Mutations in a two-helix minibinder against a bacterial C_GCAxxG_C_C family protein

The starting design is a 65-residue minibinder that lays two helices across one face of its target, a bacterial C_GCAxxG_C_C family protein. All structures and binding effects here come from computation, not measurement.

Target sequence: MSDQARRARELFREGFSCSQAVFTPYAVEAGLPPETALKLSQVLGGGMSHLGLTCGAVTGALLVLSLNFGRTRAEDKAAKELTYALAGKFVQRFTEKFGSINCSDLIGCSLKTPQGLALATEHDLFQKFCTGYVEEACRLLDEIIKEGRGKQ

Starting binder: MTKKERLRIIIKKLKEENQKVWEKLVALYDNPDKTEEDEKEKERLWKIFYRLRDEKIAYSKELNQ

Modelled complex:
């Protein structure tokens, strides 16, 4: 397990969302304050604010790819195209491994109601099902970042 | 019907069934009465929930290979 995957697992075990757990170790390594990294990624948890949409491990990983390769000038087509290509690879490989990128598909239940979210939380479904997604997101990120740096 | 079309139908059916099981679980936990019959039903429904979820994921992985 990489250092970043271990740090992500520890954050997730502390109770941070999938998105915070995946994004923060890489953001801190890139020089972002830890508090800023946690705030920026927090809302993406529970498949975008518990809507059961895209998994926070995936959206957190996409933020990592943007942080490493994203353009800062609108005319930088090379950075735009590389970043989108790497994001596409991440999504493809994650989907091949787990069958979906949607939180509701990956957990198997709706989190949209307060009662559903409370039940999932009380029975520890996030830790039970999502720890593996967090860890694998980091492993995929490490591979894809290495590939992306070879193309720069 | 292609294999992929059959898989999509199976996955959709498993999602719908598992959502129904989830809704029953939520309703049972929202019930203020804590009978022994309700506790046995919770245990039964949790087993079904995990099985349907695992099956759906297995078929979803097959669809994406």
């Amino acid at each position: 397990m990489s250092d970043q995957a271990r740090r992500a697992r520890e954050l997730f075990r502390e109770g941070f969302s999938c998105s915070q757990a995946v994004f923060t170790p890489y953001a801190v390594e890139a020089g972002l304050p830890p508090e800023t990294a946690l705030k920026l990624s927090q809302v993406l948890g529970g498949g975008m604010s518990h809507l059961g949409l895209t998994c926070g491990a995936v959206t957190g990983a996409l933020l990592v790819l943007s942080l490493n390769f994203g353009r800062t000038r609108a005319e930088d087509k090379a950075a735009k195209e590389l970043t989108y290509a790497l994001a596409g690879k991440f999504v493809q490989r994650f989907t091949e491994k787990f069958g979906s990128i949607n939180c509701s598909d990956l957990i198997g239940c709706s989190l949209k109601t307060p009662q559903g979210l409370a039940l999932a939380t009380e029975h520890d479904l996030f830790q039970k099902f999502c720890t593996g997604y967090v860890e694998e997101a980091c492993r995929l990120l490490d591979e894809i970042i290495k590939e992306g740096r070879g193309k720069q | 019907m292609t294999k992929k079309e059959r898989l999509r139908i199976i996955i959709k059916k498993l999602k719908e069934e598992n959502q129904k099981v989830w809704e029953k679980l939520v309703a049972l936990y929202d019930n203020p009465d804590k009978t022994e019959e309700d506790e046995k039903e919770k245990e039964r429904l949790w087993k079904i929930f995990y099985r349907l979820r695992d099956e759906k994921i297995a078929y979803s992985k097959e669809l994406n290979q």

Below, residues numbered up to 65 are the binder's, and those from 95 upward are the target's. On the first helix, Trp22 nestles among Cys109, Gly116, Leu119, Ala120 and Leu125, Tyr29 meets Leu119 and His123, and Lys15 forms a salt bridge with Asp105. On the second, Trp46, Phe49 and Tyr50 cover a largely nonpolar patch around Leu125 and Phe129, while Arg53 hydrogen-bonds to Tyr133 and the backbone of Leu106 and Ile107. Each round mutates the current lead, initially this design.

The first round puts proline in place of Tyr29, lysine in place of Phe49 and glycine in place of Arg53. Introduced into the current lead, these produce a large predicted loss in binding. No reliable pose emerges, so explanations rest on the old contacts. Two aromatic rings and the arginine's hydrogen bonds disappear together, and proline and glycine may also destabilize the helices.

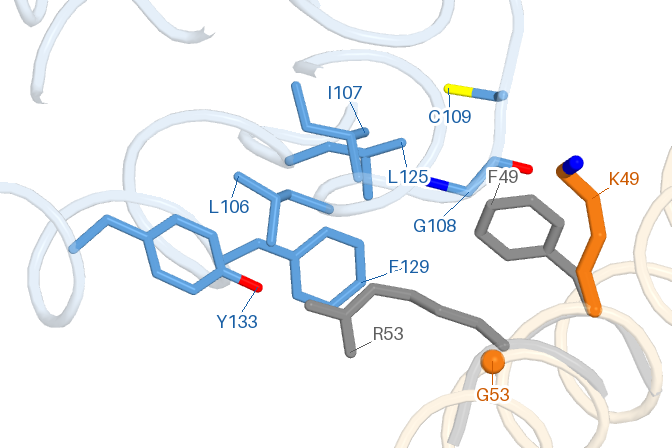
Glycine at 53 and lysine at 49, overlaid on the earlier pose near Leu106, Ile107 and Phe129, with old side chains gray, new ones orange and target residues blue. Dashes in these pictures mark polar contacts in a single prediction; the discussion ignores those that don't recur across predictions.

Next come tyrosine in place of Leu25, glutamate in place of Asp30 and arginine in place of Lys61. Introduced into this binder, they are a major predicted setback, again without a dependable pose. Leu25 and Asp30 only graze Leu119 and Gln115, and Lys61 rests on Lys97 and Phe98, so the old contacts do not explain the loss.

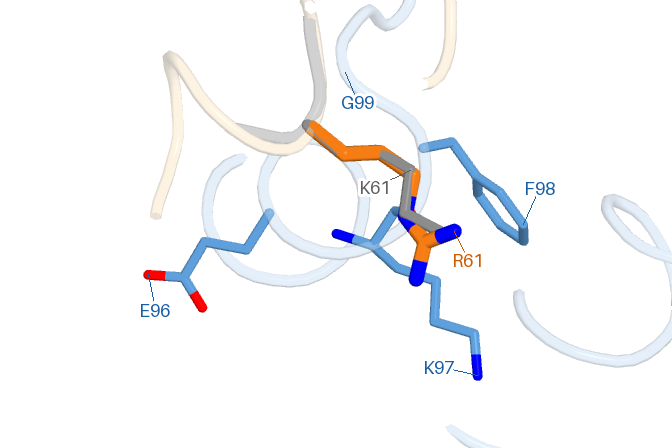
Arginine in place of Lys61, with the target's Glu96 through Gly99.

Binding under glycine in place of Asp30, glutamate in place of Arg53 and phenylalanine in place of Ile57 is predicted to be severely impaired. The complex cannot be modelled with confidence. Glutamate cannot donate the hydrogen bonds that arginine offers to backbone carbonyls, which makes it a plausible culprit.

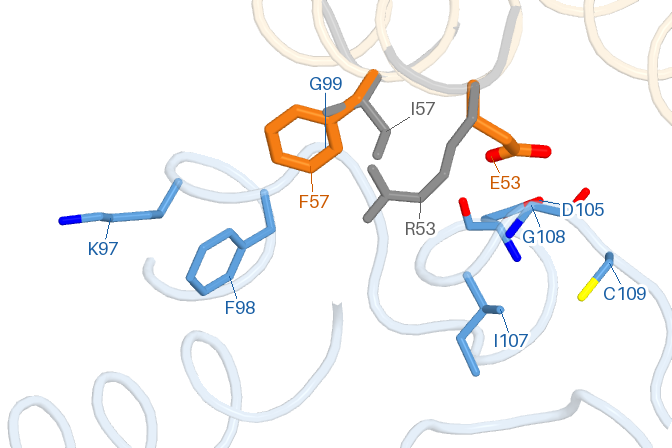
Glutamate at 53 and phenylalanine at 57, overlaid on the earlier pose near Phe98, Asp105 and Ile107.

Threonine in place of Asp30, tryptophan in place of Phe49 and lysine in place of Arg53 are expected to leave binding about as is. Lysine keeps the positive charge and the bond to Leu106 but loses those to Ile107 and Tyr133. Tryptophan adds contact with Ile107 and Leu125 and bonds to the Gly108 backbone, perhaps compensating. Threonine stays peripheral, and the current lead stands.

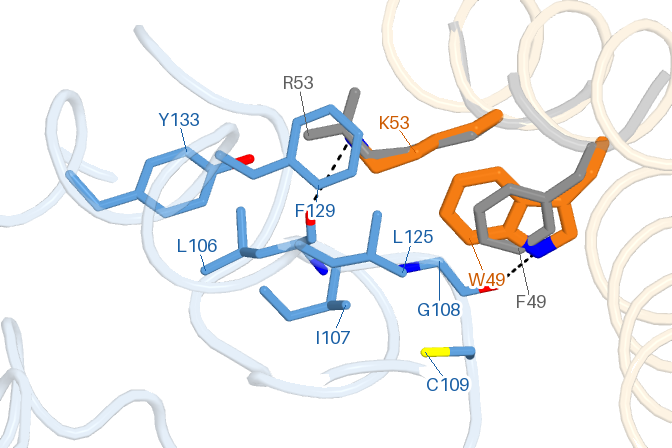
Lysine at 53 and tryptophan at 49, with Leu106 through Cys109, Leu125, Phe129 and Tyr133.

Phenylalanine in place of Leu25, isoleucine in place of Phe49 and glutamate in place of Arg53 are likely a severe setback. No trustworthy pose is found. The charge at 53 is again reversed, and isoleucine lacks the flat ring that covers Gly108, Cys109 and Phe129. Both aromatic replacements of Leu25 have now accompanied large losses.

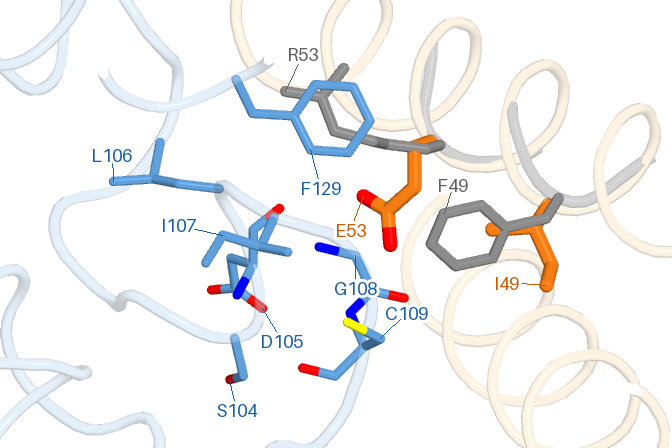
Glutamate at 53 and isoleucine at 49, overlaid on the earlier pose near Asp105 through Cys109 and Phe129.

Glutamine in place of Lys15, glutamate in place of Gln19 and methionine in place of Tyr29 make modelled binding weaker. Neither Gln15 nor Glu19 holds on to the target, though Lys56 takes over the salt bridge to Asp105 at the cost of its backbone bond. Methionine keeps Leu119 and reaches Gln115 and Ala118, but leaves His123, where the tyrosine made a hydrogen bond.

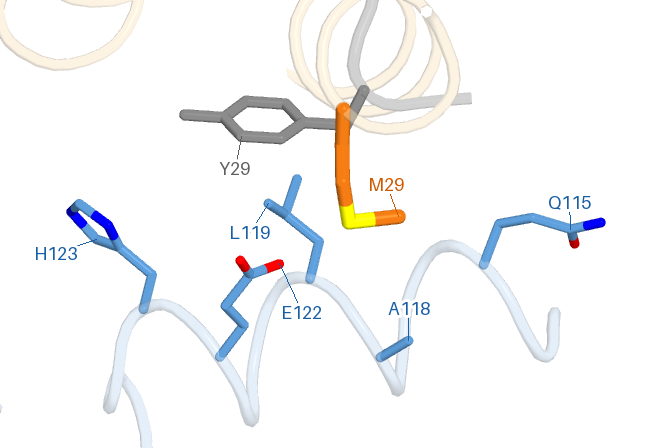
Methionine in place of Tyr29, with Gln115, Ala118, Leu119, Glu122 and His123.

The next round puts isoleucine in place of both Val26 and Leu28, and alanine in place of Lys56. In the current lead, these produce essentially no net change in predicted binding and are not kept. Ile26 adds Gly116 to its contact with Gln115, while position 28 stays off the interface. Alanine gives up the hold on Asp105, suggesting that Lys56 is dispensable or its loss is offset.

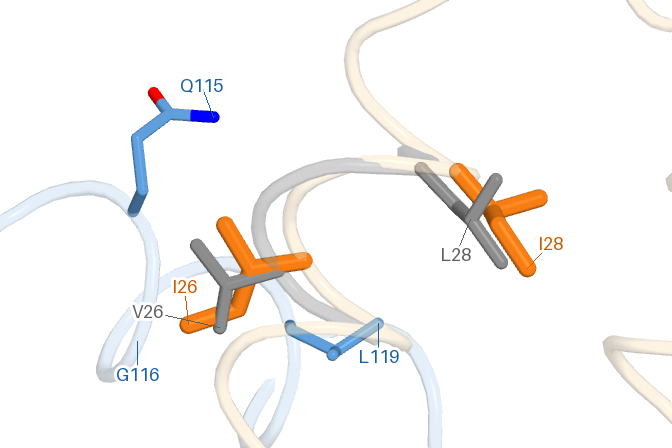
Isoleucine at 26 and 28, with Gln115, Gly116 and Leu119.

Introduced into this binder, leucine in place of Asn18, tyrosine in place of Phe49 and lysine in place of Ile57 are a predicted setback. Leucine cannot make asparagine's hydrogen bond to the Gly108 backbone. Tyrosine bonds to the Ile107 backbone but no longer covers Gly108 and Cys109, Arg53 also slips off Gly108, and Lys57 finds no partner. A looser fit on this loop may account for the loss.

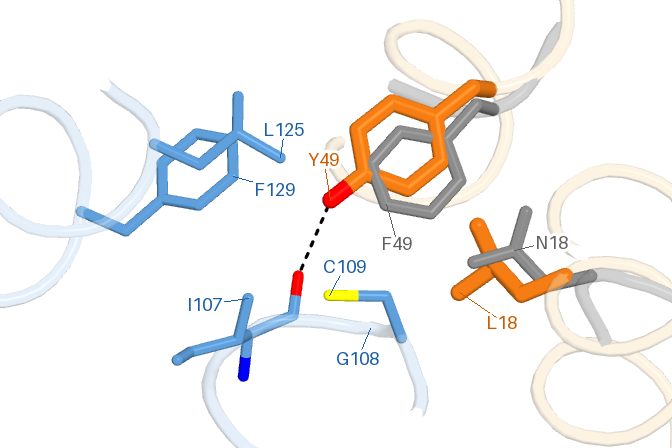
Tyrosine at 49 and leucine at 18, with Ile107 through Cys109, Leu125 and Phe129.

Binding under aspartate in place of Asn18, threonine in place of Ile57 and aspartate in place of Ser60 is computed to be impaired. The bond to Gly108 disappears again, and neither Thr57 nor Asp60 stays in touch with the target. Arg53 loses Ile107 and Lys61 loses Lys97, suggesting that the second helix sits less snugly.

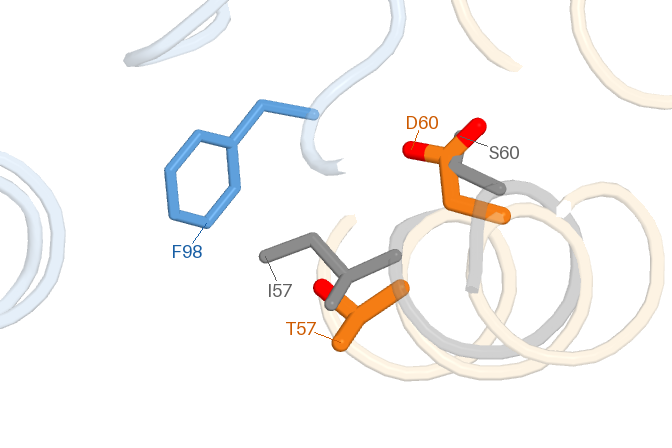
Threonine at 57 and aspartate at 60 near Phe98, with the old binder overlaid on the new pose.

Glutamate in place of both Asp30 and Tyr50, with glycine in place of Ser60, is expected to improve binding. Glu50 gives up Leu125 but stays against Phe129 and forms a salt bridge with Lys128, while Phe49 picks up Leu125. The longer Glu30 settles on Gln115, and Gly60 only skims Gly99. The charge pair is an appealing explanation, though it is not isolated, and backbone bonds from Arg53 to Ile107 and Asn64 to Gly99 are lost. This design becomes the current lead.

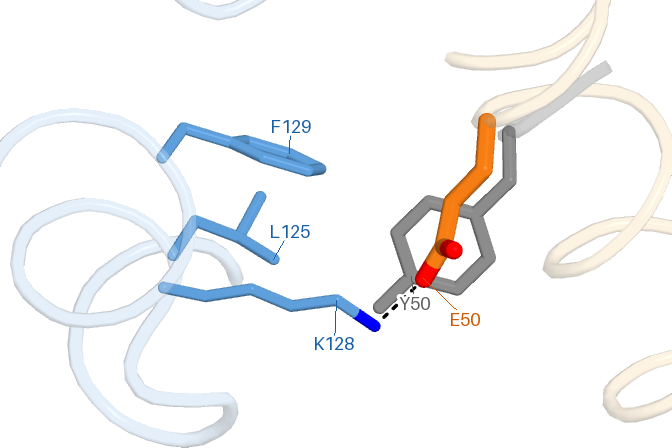
Glutamate in place of Tyr50, with Leu125, Lys128 and Phe129.

Glutamate in place of Gln19, glycine in place of Glu30 and glutamine in place of Arg53 are likely a major setback. Glu19 brings negative charge close to Asp105, and Gly30 cannot reach Gln115. Gln53 keeps the bond to Leu106 but loses Gly108 and Tyr133. Since lysine was tolerated and glycine, glutamate and glutamine all accompany large losses, position 53 appears to need a long, positive side chain.

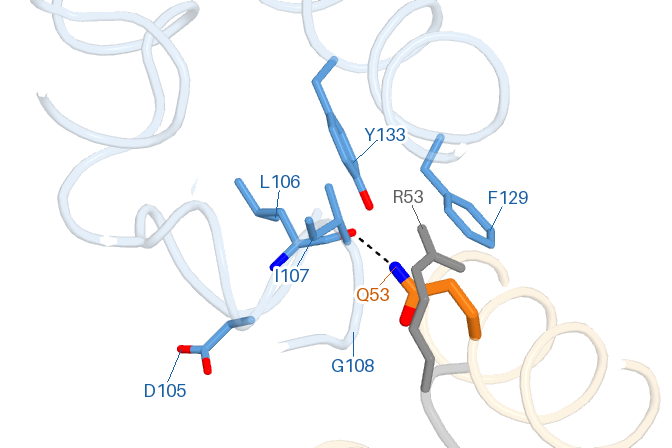
Glutamine in place of Arg53, with Asp105 through Gly108, Phe129 and Tyr133.

Asparagine in place of Gln19, tryptophan in place of Glu30 and asparagine in place of Gly60 make predicted binding weaker. Tryptophan still meets only Gln115, and Asn19 drifts out of contact. Phe49 loses Leu125, but Asn60 touches Gly99 and Arg53 regains its bond to Ile107, so the contacts give no clear reason.

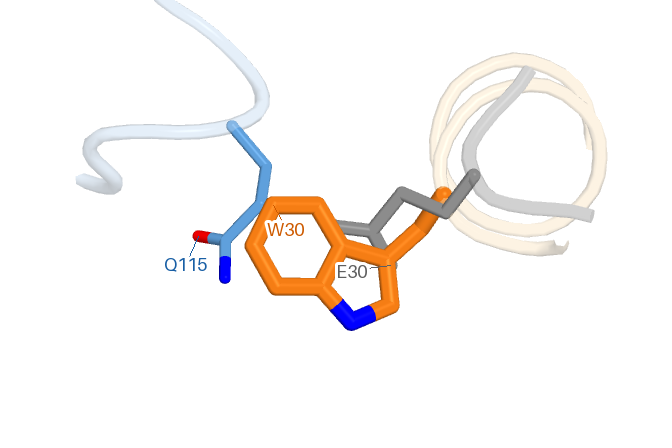
Tryptophan in place of Glu30, beside Gln115.

Introduced into the current lead, isoleucine in place of Gln19 and phenylalanine in place of both Trp22 and Glu50 produce a large computed loss in binding. The smaller ring at 22 misses Ala120 and Leu125 and has no NH to bond to the Ser110 backbone. Phe50 reaches Leu125 but forfeits the salt bridge with Lys128, and Ile19 merely brushes the loop. Both lost polar contacts plausibly matter.

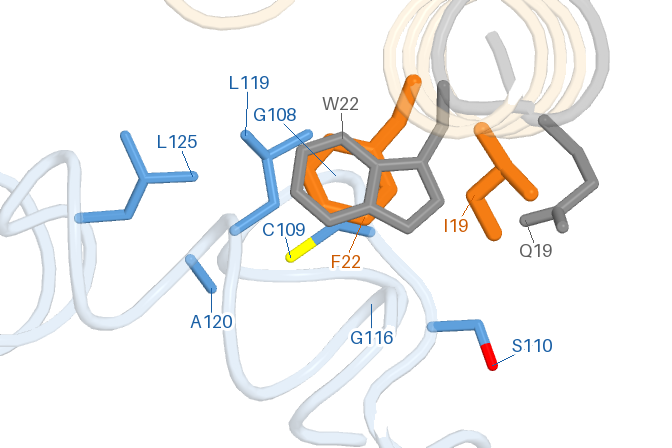
Phenylalanine at 22 and isoleucine at 19, with Gly108 through Ser110, Gly116, Leu119, Ala120 and Leu125.

In this binder, tyrosine in place of Trp22, isoleucine in place of Tyr29 and tyrosine in place of Glu30 are a large predicted setback. Tyr22 trades the Ser110 bond for backbone bonds to Gly116 and Ala120, and Ile29 loses His123. Tyr30 adds bonds to Leu119 and Glu122. The new hydrogen bonds seem unable to make up for the fit of the original rings.

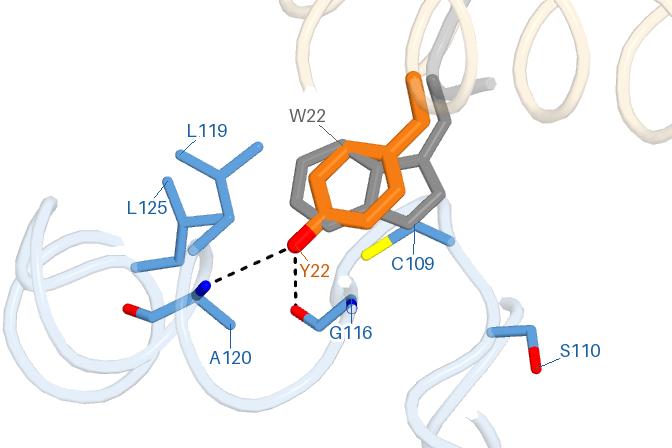
Tyrosine in place of Trp22, with Cys109, Ser110, Gly116, Leu119, Ala120 and Leu125.

Binding under isoleucine in place of Val26, leucine in place of Ile57 and histidine in place of Asn64 is predicted to be improved. Leucine, branching farther from the backbone, sits against Asp105 and Leu106, which isoleucine only grazed. Ile26 shifts from Gln115 to Gly116, His64 stays on Thr95, and Lys61 gains Gly99. Closer packing is the likely reason, and all three mutations enter the current lead.

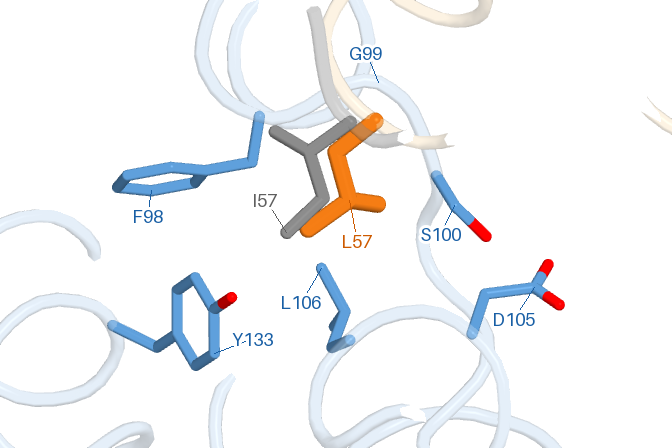
Leucine in place of Ile57, with Phe98, Gly99, Asp105, Leu106 and Tyr133.

Phenylalanine in place of Trp22, tyrosine in place of Glu50 and isoleucine in place of Leu57 are expected to weaken binding. Phe22 again loses Ser110, Ala120 and Leu125. Tyr50 exchanges the salt bridge for hydrogen bonds to His123 and Lys128, and Ile57 loses Asp105. Tyr29 also leaves His123 and Phe49 leaves Phe129, so the cause may be spread widely.

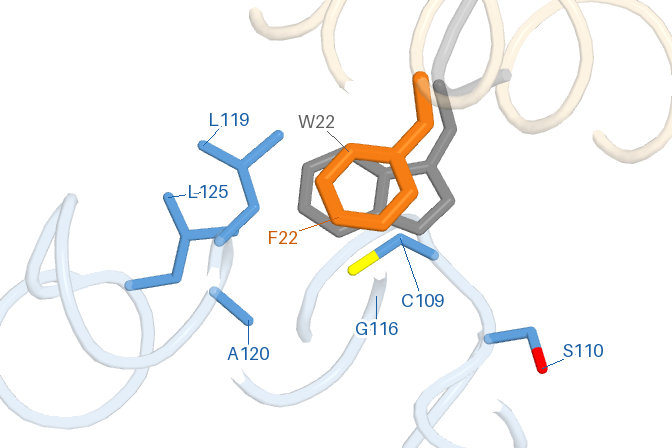
Phenylalanine in place of Trp22, with Cys109, Ser110, Gly116, Leu119, Ala120 and Leu125.

Lysine in place of Tyr29, isoleucine in place of Leu57 and asparagine in place of His64 are likely a setback. Lys29 swaps His123 for Ala118 and a salt bridge with Glu122, and Asn64 regains its bond to Gly99. Ile57 returns to glancing contact, while Ile26 and Lys61 lose Gly116 and Gly99, undoing the closer packing.

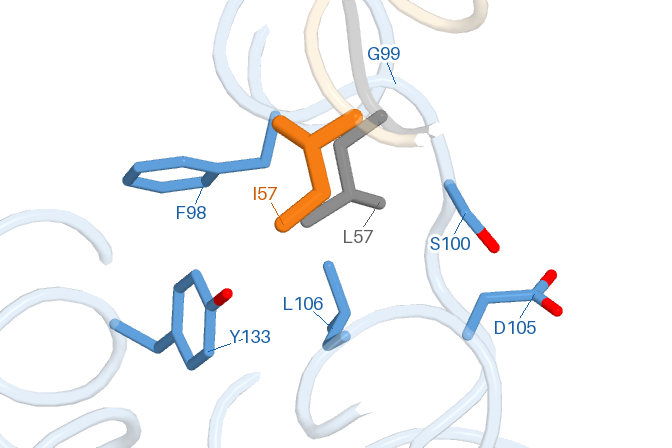
Isoleucine in place of Leu57, with Phe98, Gly99, Asp105, Leu106 and Tyr133.

Alanine in place of Glu16, lysine in place of Tyr29 and arginine in place of Lys61 make modelled binding little different, and the current lead stays. Position 16 is off the interface, Arg61 keeps lysine's contacts, and Lys29 again pairs with Glu122. Its tolerance here suggests that the previous loss came from position 57 or 64. With Arg61 tolerated and Glu30 in the lead, suspicion for the second round's loss falls on Tyr25.

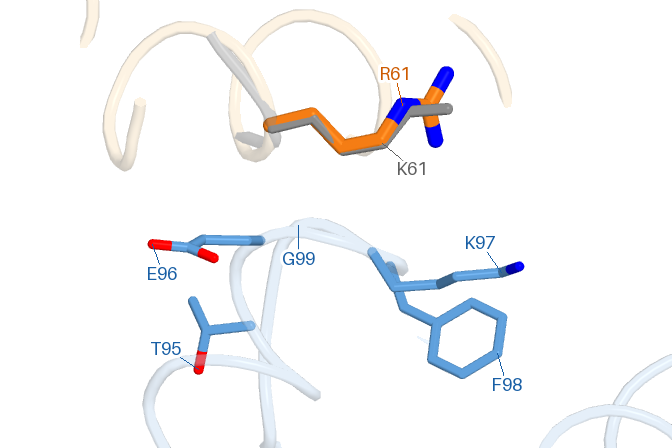
Arginine in place of Lys61, with Thr95 through Gly99.

The best design carries Ile26, Glu30, Glu50, Leu57, Gly60 and His64. It is predicted to bind far better than the start, with a confidently modelled interface.

Final binder: MTKKERLRIIIKKLKEENQKVWEKLIALYENPDKTEEDEKEKERLWKIFERLRDEKLAYGKELHQ

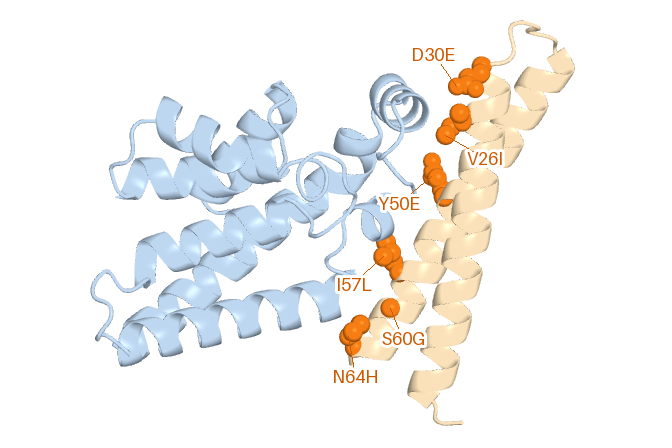
The final complex, with the target pale blue, the binder pale orange and side chains that differ from the start as orange spheres.

For this target, the predictions favor an aromatic core: tryptophan at 22, filling the site between Cys109 and Leu125 and bonding to Ser110, and phenylalanine or tryptophan at 49, over Gly108, Cys109 and Phe129. Trp46 lies on Leu119, His123 and Leu125 but is never varied. Around that core they favor arginine, or possibly lysine, at 53 against the Leu106 backbone, glutamate at 50 opposite Lys128, leucine at 57 on Asp105 and Leu106, and lysine at 15 near Asp105. Position 29 suits a side chain with a polar partner, either tyrosine with His123 or lysine with Glu122.

They disfavor smaller rings at 22, neutral or acidic residues at 53, aromatics at 25, glutamate at 19 and replacing Asn18 with leucine or aspartate. Because every round changes three positions at once, each preference is an inference from combined mutations.